Designing a minibinder against a bacterial DNA repair methyltransferase

The target is methylated-DNA--[protein]-cysteine S-methyltransferase from an Omnitrophica bacterium, or possibly one domain of it. The site spans several helices and nearby loops, mixing hydrophobic and charged side chains.

Target sequence: MKKGIKSKISRGKVIKQRKISLNIDKNIDIIMQKLNKLTLFEKKVLLAACKIKPGRLRTYKWIAQRIGHPRAQRAAGQALKKNPLPLLIPCHRVVASRGKTGGFSLGVDLKKKLICLEKDFFRDSK

Starting binder, 67 residues in three helices: PTDEELKQAIKETLELFKNLTPEELGELFSIIAEEVLGGSPEESKEYAEFYKKYGKLDINYFEKLLQ

Backbone model:
């Protein structure tokens, strides 16, 4: 099914040519404003966090390794604290080493509650 | 960021997405992943399906947590 992929061209042109709904158009502009303040490194960190399924956790080391900067765990943590979209980019699923809480963008209690709720809700969905 | 700045960011995120259908949310994340975050077209499709299924549920849980 390569034809649909071939029809994708430049970033802005794809959005406009698809006639995306008005609600999505407005949200895209707001989201791009928030994300364009981030460096390339910070964007890569956030993209890696998006791959963590609900009910799962990964470490800052895992993030750093996935983006090709295996010694940058602290910098990855700082990037996650700059996450402007903390529902849609699940920074709460990134934790310090096993059994440790570490620094969190949402506060310790809120992060723990969200992790617990996700594990309970998505347990059967795998 | 302070706790209040984090809560404000969560509130703003909820406002962006509470009126979207699951299909719209999936399309939104497909575009963000590819055009803003530098993902591949294959990743964009994966994100669309993921956020169609889970995005509204995540938003609902955040709303409950903020109460």
């Amino acid at each position: 099914m390569k034809k649909g992929i071939k029809s994708k061209i430049s970033r802005g042109k794809v959005i406009k040519q698809r006639k995306i709904s008005l609600n999505i158009d407005k949200n895209i502009d707001i989201i791009m404003q928030k994300l364009n303040k981030l460096t390339l490194f910070e964007k890569k960190v956030l993209l890696a966090a998006c791959k963590i399924k609900p009910g799962r956790l990964r470490t800052y080391k895992w993030i750093a390794q996935r983006i090709g900067h295996p010694r940058a765990q602290r910098a990855a943590g700082q990037a996650l604290k700059k996450n402007p979209l903390p529902l849609l980019i699940p920074c709460h699923r990134v934790v310090a080493s096993r059994g440790k809480t570490g620094g969190f963008s949402l506060g310790v209690d809120l992060k723990k509650k969200l992790i617990c709720l996700e594990k309970d809700f998505f347990r059967d969905s795998k | 960021p302070t706790d209040e700045e984090l809560k404000q960011a969560i509130k703003e995120t909820l406002e962006l997405f509470k009126n979207l259908t699951p299909e719209e949310l999936g399309e939104l994340f497909s575009i963000i992943a590819e055009e803003v975050l530098g993902g591949s077209p294959e990743e964009s499709k994966e994100y669309a399906e993921f956020y169609k299924k889970y995005g509204k549920l995540d938003i609902n849980y955040f709303e409950k947590l903020l109460q």

None of these binders has been made or tested, so all structures and binding effects are predictions. Each round mutates the template, the best design so far, and is compared with it.

1. Q: Binder L6, in helix 1, touches target S105 and L106, and binder L28, in helix 2, touches target I31. How does L6I+L28Y affect predicted recognition? A: It suffers badly, and the template stays. The binder can no longer be placed reliably, so there are no new contacts to interpret, and neither mutation can be singled out.

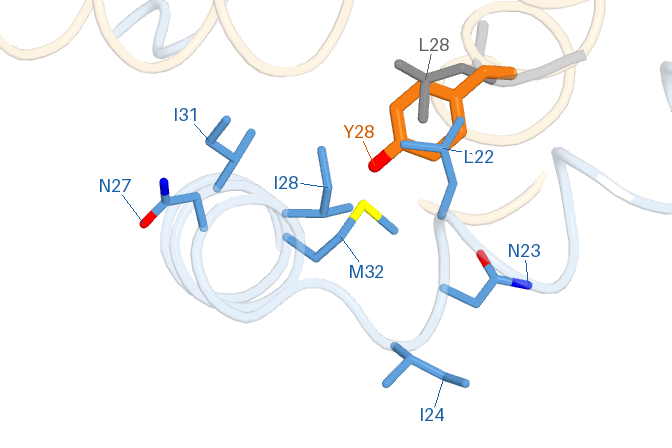
L28Y near target I24, N27, I28 and I31, with the old side chain gray, the new one orange and target residues blue. Each close-up shows one of several predicted models, with close polar atoms joined by dashes; a bond that most other predictions lack is treated as absent in the text.

2. Q: Binder E24, in helix 2, hydrogen-bonds to target S21 and rests against target I24. Is E24F predicted to strengthen or weaken binding? A: To weaken it greatly, so it is dropped. The binder's position becomes uncertain. Phenylalanine cannot make that hydrogen bond, and its rigid ring may fit poorly here.

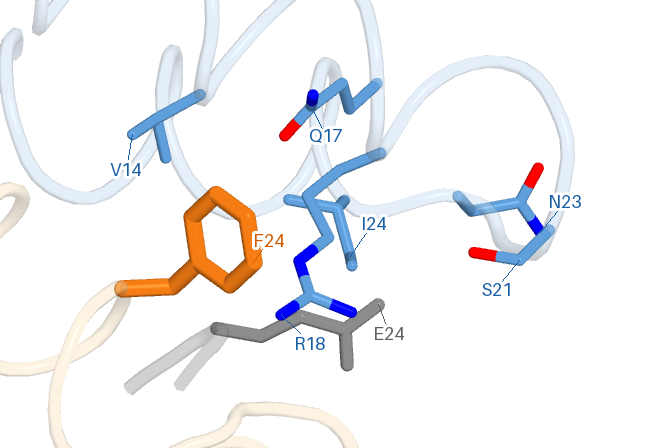
E24F with target R18, S21, N23 and I24.

3. Q: Binder F62, in helix 3, lies against target L87 and L114. Where does the prediction put F62Y: stronger binder, weaker binder or no change? A: Stronger binder, and F62Y enters the template. Tyrosine keeps both leucines, reaches target L117 and E118, and hydrogen-bonds to E118. It probably suits this spot because the ring covers hydrophobic surface while the hydroxyl finds a polar partner.

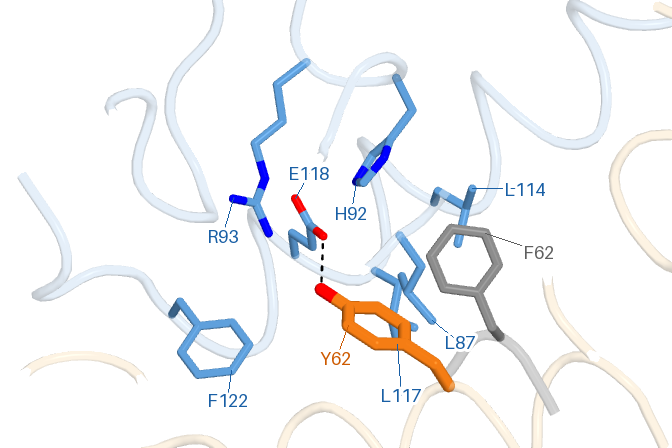
F62Y with target L87, L114, L117 and E118.

4. Q: Binder L28 touches target N27 and I31, and binder F50, in helix 3, touches target P54. Does L28I+F50A leave predicted binding unchanged? A: Yes, roughly, and the template stays. The isoleucine turns to target I24 and I28, the alanine makes no lasting contact, and binder Y51 picks up target L88. Gains and losses may cancel.

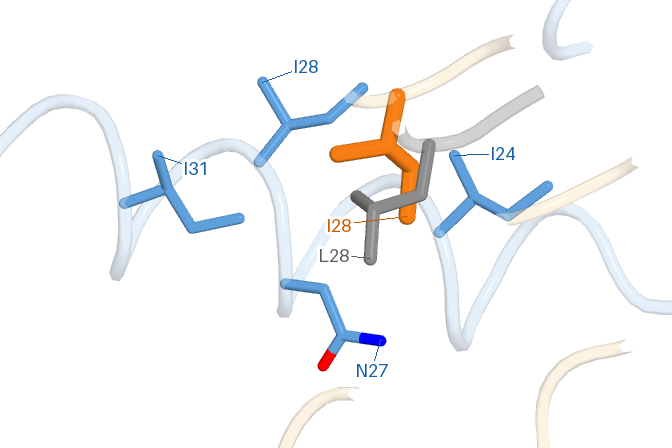
L28I with target I24, N27, I28 and I31.

5. Q: Binder T13, in helix 1, sits against target L85 and L88. Does T13G make a better binder in the model? A: No, it is about the same and is not kept. Glycine loses steady contact with the target, which suggests that the threonine side chain contributes little in this template.

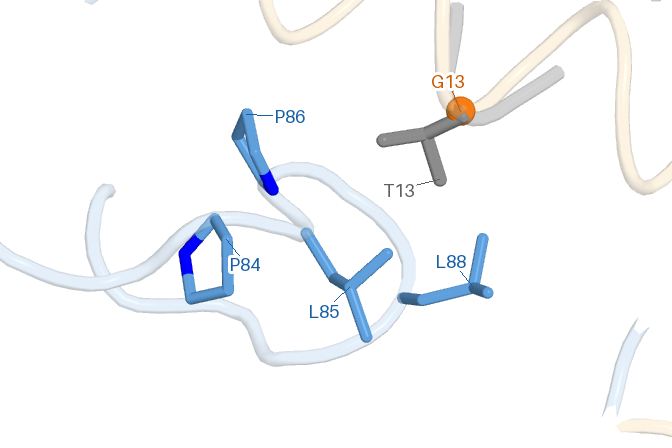
T13G with target L85, P86 and L88.

6. Q: Binder A9, in helix 1, touches target P86. Can I order A9F without worrying about losing binding? A: No, binding is predicted to drop, so alanine stays. The binder shifts and the phenylalanine finds no steady partner. Despite new polar contacts elsewhere, binder L6, T13 and L14 lose target P86, L85 and L87, respectively. The ring probably cannot fit where helix 1 runs close to this loop.

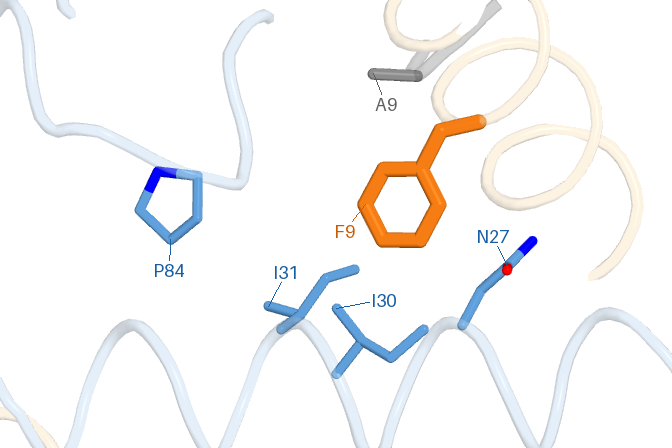
A9F with target N27, I30, I31 and P84, the old binder laid onto the new pose.

7. Q: Binder G38, in a loop, grazes target L47, and binder L65, in helix 3, touches target L114. What does G38S+L65V do to predicted recognition? A: It looks essentially the same, and neither mutation is kept. Serine only brushes target L40, while valine meets target L110, K113 and L114. A smaller hydrophobic side chain seems adequate at 65, at least in this pairing.

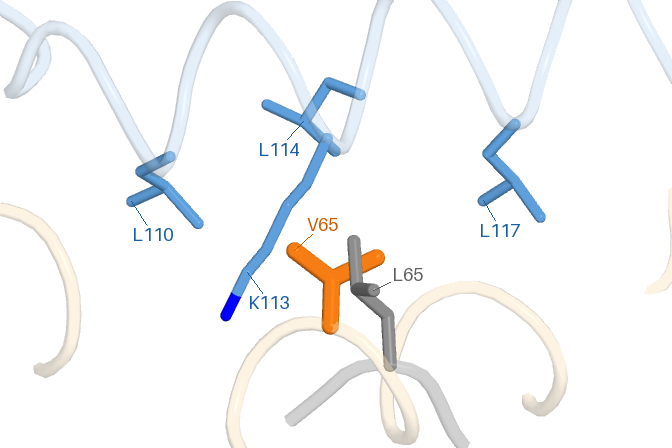
L65V with target L110, K113, L114 and L117.

8. Q: Binder T13 rests on target L85 and L88. Is T13W expected to strengthen or weaken binding? A: To weaken it, so threonine stays. Tryptophan touches target I31 and L85, but the binder moves. Binder A9 loses target P86, and binder L16 loses target I30 and its backbone hydrogen bond to target N27. Since glycine is tolerated, excess bulk is the likely problem.

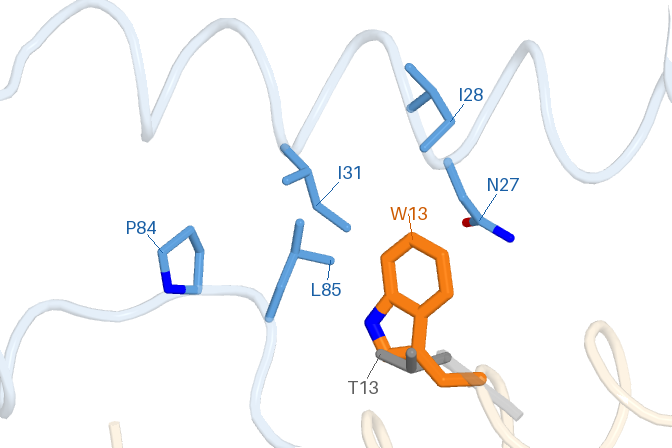
T13W with target N27, I31 and L85, the old binder laid onto the new pose.

9. Q: Binder E27, in helix 2, forms a salt bridge with target R18 and touches target I20. Which predicted bin fits E27S: stronger, weaker or no change? A: No change, and the template stands. Serine gives up both contacts and merely skims target I24. The salt bridge may be worth little because water competes for exposed charges.

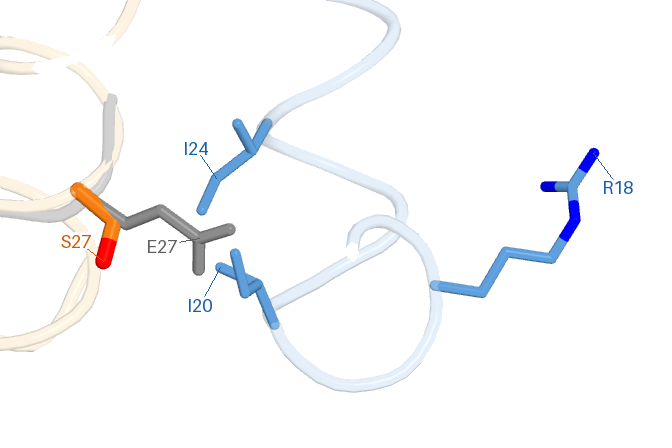
E27S with target R18, I20 and I24.

10. Q: Binder L65 touches target L114. Does L65R leave modelled binding unchanged? A: Yes, essentially, and it is not adopted. Arginine lies against target L117, while binder L66 takes up target K113 and L114. The neighbor may compensate, with arginine's long stem supplying some hydrophobic contact.

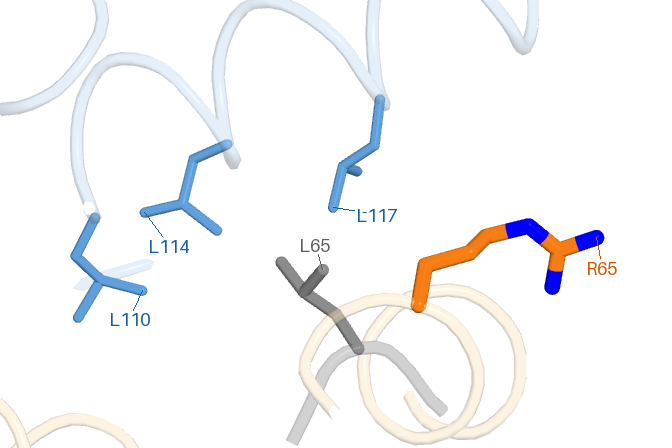
L65R with target L110, L114 and L117.

11. Q: Does L65F, replacing the same binder leucine beside target L114, make a better binder by prediction? A: No, it is no different, so leucine stays. The ring spreads across target L110, K113, L114 and L117. Touching more of the target does not necessarily improve a design.

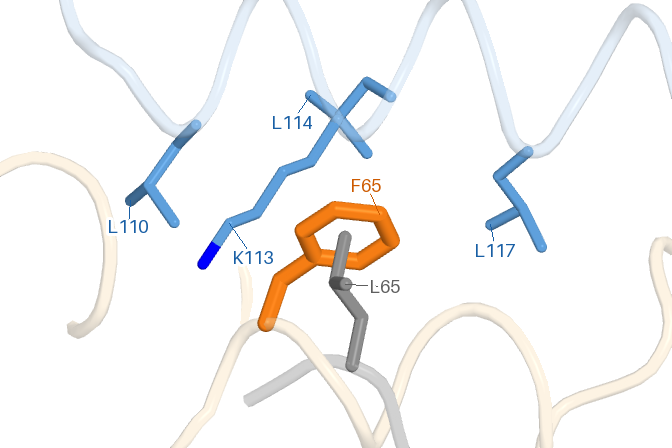
L65F with target L110, K113, L114 and L117.

12. Q: Binder I32, in helix 2, touches target I31. Binder E43, in helix 3, touches target K51 and forms a salt bridge with target R66. Can I order I32V+E43D without fear of losing binding? A: Yes, binding is predicted to improve, and both join the template. Valine keeps target I31 and adds L88, aspartate pairs with target K51, and binder T13 gains a hydrogen bond to the backbone of target P86. The shorter side chains may let the binder settle closer, though their separate effects are unknown.

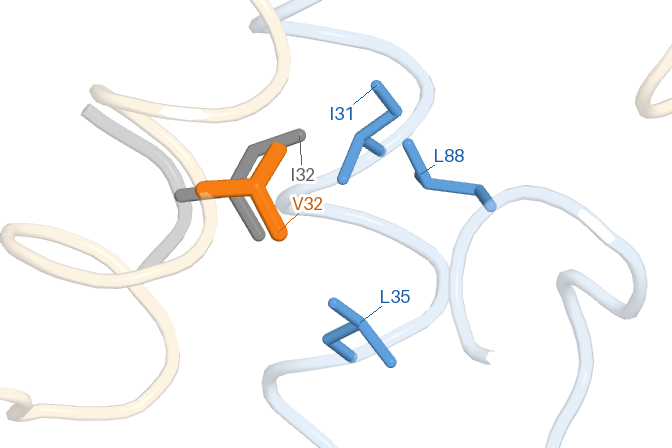
I32V with target I31, L35 and L88.

13. Q: Binder D3, in helix 1, touches target V108 and lies near the like-charged target D109. Binder L65 now meets target K113, L114 and L117. How does predicted recognition respond to D3I+L65M? A: It suffers, and both are discarded. Isoleucine only grazes target L106 and G107, methionine trades target L117 for L110, and binder E24 loses its hydrogen bond to target S21. Any relief of charge repulsion seems insufficient, but neither mutation can be blamed alone.

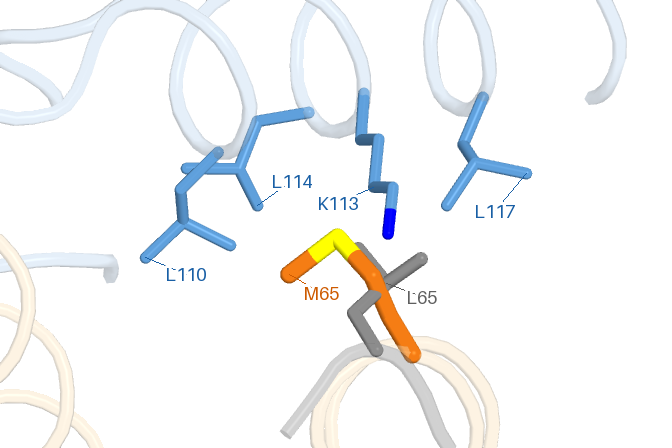
L65M with target L110, K113, L114 and L117.

14. Q: Binder L6 now touches target P86 and L110, while binder D58, in helix 3, has no steady partner. Is L6Y+D58M predicted to strengthen or weaken binding? A: To strengthen it, and both are carried forward. Tyrosine keeps the old contacts and adds target L114. Methionine reaches target E118 and F121, and binder Y54 also meets F121. Covering more hydrophobic surface and removing an acid near target E118 may both help, though the credit cannot be divided.

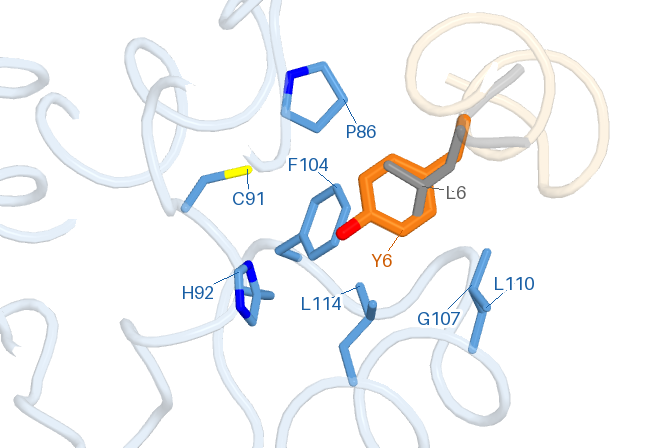
L6Y with target P86, L110 and L114.

15. Q: Binder F29, in helix 2, rests on target L88. Does the model sort F29M as stronger, weaker or no change? A: Weaker, so phenylalanine stays. Methionine still touches target L88, but binder L37 loses target L46, binder M58 loses target F121, and binder Y51 loses a hydrogen bond to target R93. These scattered losses suggest that the ring helps hold the binder in shape.

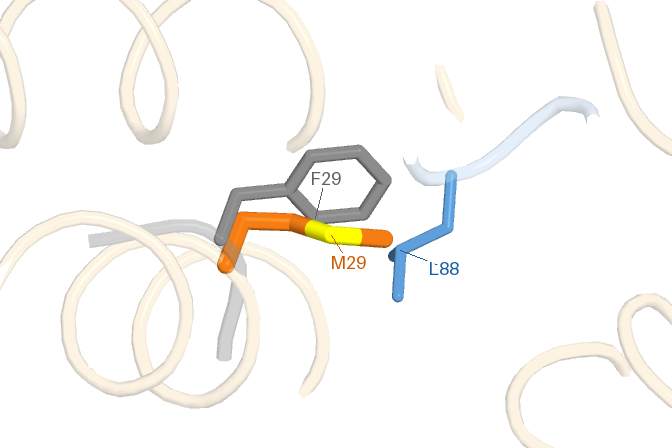
F29M with target L88.

16. Q: Binder D3 now hydrogen-bonds to the backbone of target G107, and binder F29 touches target L88. Does D3W+F29L leave predicted binding unchanged? A: No, it goes down, and the template stays. Tryptophan swaps the hydrogen bond for contact with target L106 and L110, leucine keeps target L88, and binder T13 loses its bond to target P86. The result fits a preference for a ring at 29, though either mutation could be responsible.

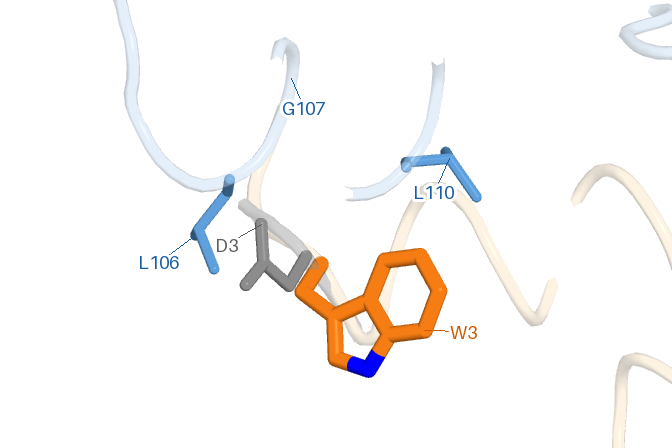
D3W with target L106, G107 and L110.

17. Q: Binder Y47, in helix 3, touches target C50 and hydrogen-bonds to the backbone of target L88. Does Y47R make a better predicted binder? A: Yes, and it enters the template. Arginine stays against target C50 and hydrogen-bonds to its backbone instead, while binder V32 gains target I89. A flexible donor may reach the backbone more comfortably, but other contacts are lost, so the explanation is uncertain.

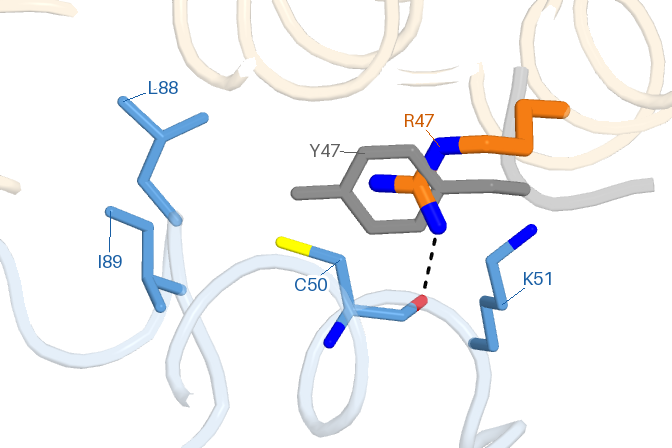
Y47R with target C50, K51, L88 and I89.

18. Q: Binder A33, in helix 2, lightly brushes target L47 and C50. Can I order A33G without risking binding? A: Yes, predicted binding holds about steady, though the template keeps alanine. Glycine still skims target L47, and the methyl group probably adds little to the interface.

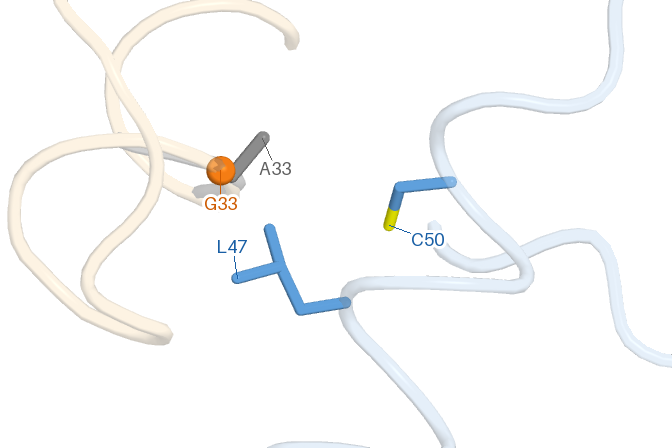
A33G with target L47 and C50.

19. Q: Binder L65 lies against target K113, L114 and L117. What is the predicted effect of L65Y on recognition? A: It suffers badly, and the mutation is dropped. The binder shifts, and tyrosine meets target D109, L110 and K113. Binder D3 loses its bond to target G107, binder Y6 loses target L110, and binder I10 loses target L87. Phenylalanine and arginine are tolerated in an earlier template, so neither size nor polarity alone explains this. A hydroxyl on a rigid ring may be hard to accommodate, or the newer template may leave less room.

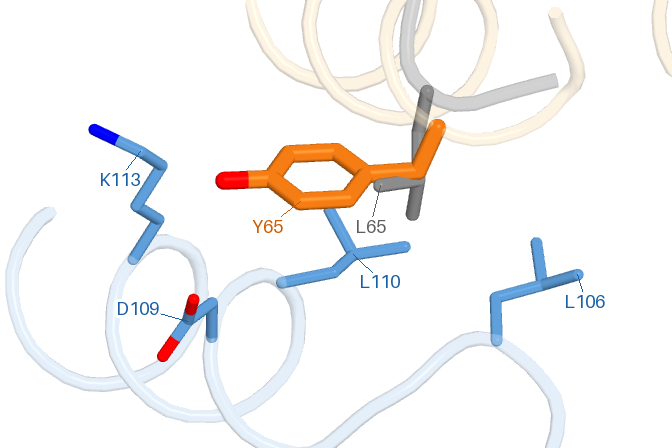
L65Y with target L106, D109, L110 and K113, the old binder laid onto the new pose.

The best design comes from round 17 and carries L6Y+I32V+E43D+Y47R+D58M+F62Y. It is predicted to bind far better than the starting binder, with a confidently modelled interface.

Final sequence: PTDEEYKQAIKETLELFKNLTPEELGELFSIVAEEVLGGSPEDSKERAEFYKKYGKLMINYYEKLLQ

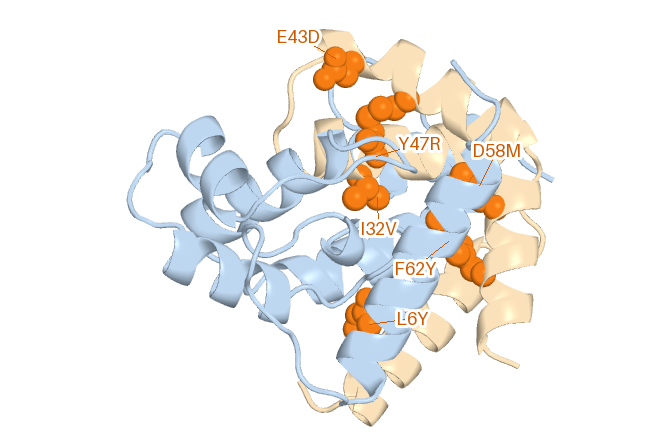
The final complex, with the target pale blue, the binder pale orange and side chains that differ from the start as orange spheres.

What does this target want from a binder? The predictions favor hydrophobic cover for the target loop from L85 to I89, supplied by binder Y6, A9, I10, T13, L14, F17, F29 and V32. They favor small side chains at binder positions 9 and 13 and phenylalanine at 29. Along the target helix from L110 to F122, they favor tyrosine at binder 62, bonded to target E118, and methionine at binder 58, a mutation tried only together with Y6.

Among polar binder residues, the predictions favor R47 reaching the backbone of target C50 and, alongside V32, D43 pairing with target K51. Binder positions 27 and 33 tolerate smaller residues, and 65 accepts several substitutions without gain. The changes to avoid are large rings at binder positions 9, 13 and 24, methionine at 29 and tyrosine at 65. L6I+L28Y and hydrophobic replacements for binder D3 also fare poorly, although those results come only from paired mutations.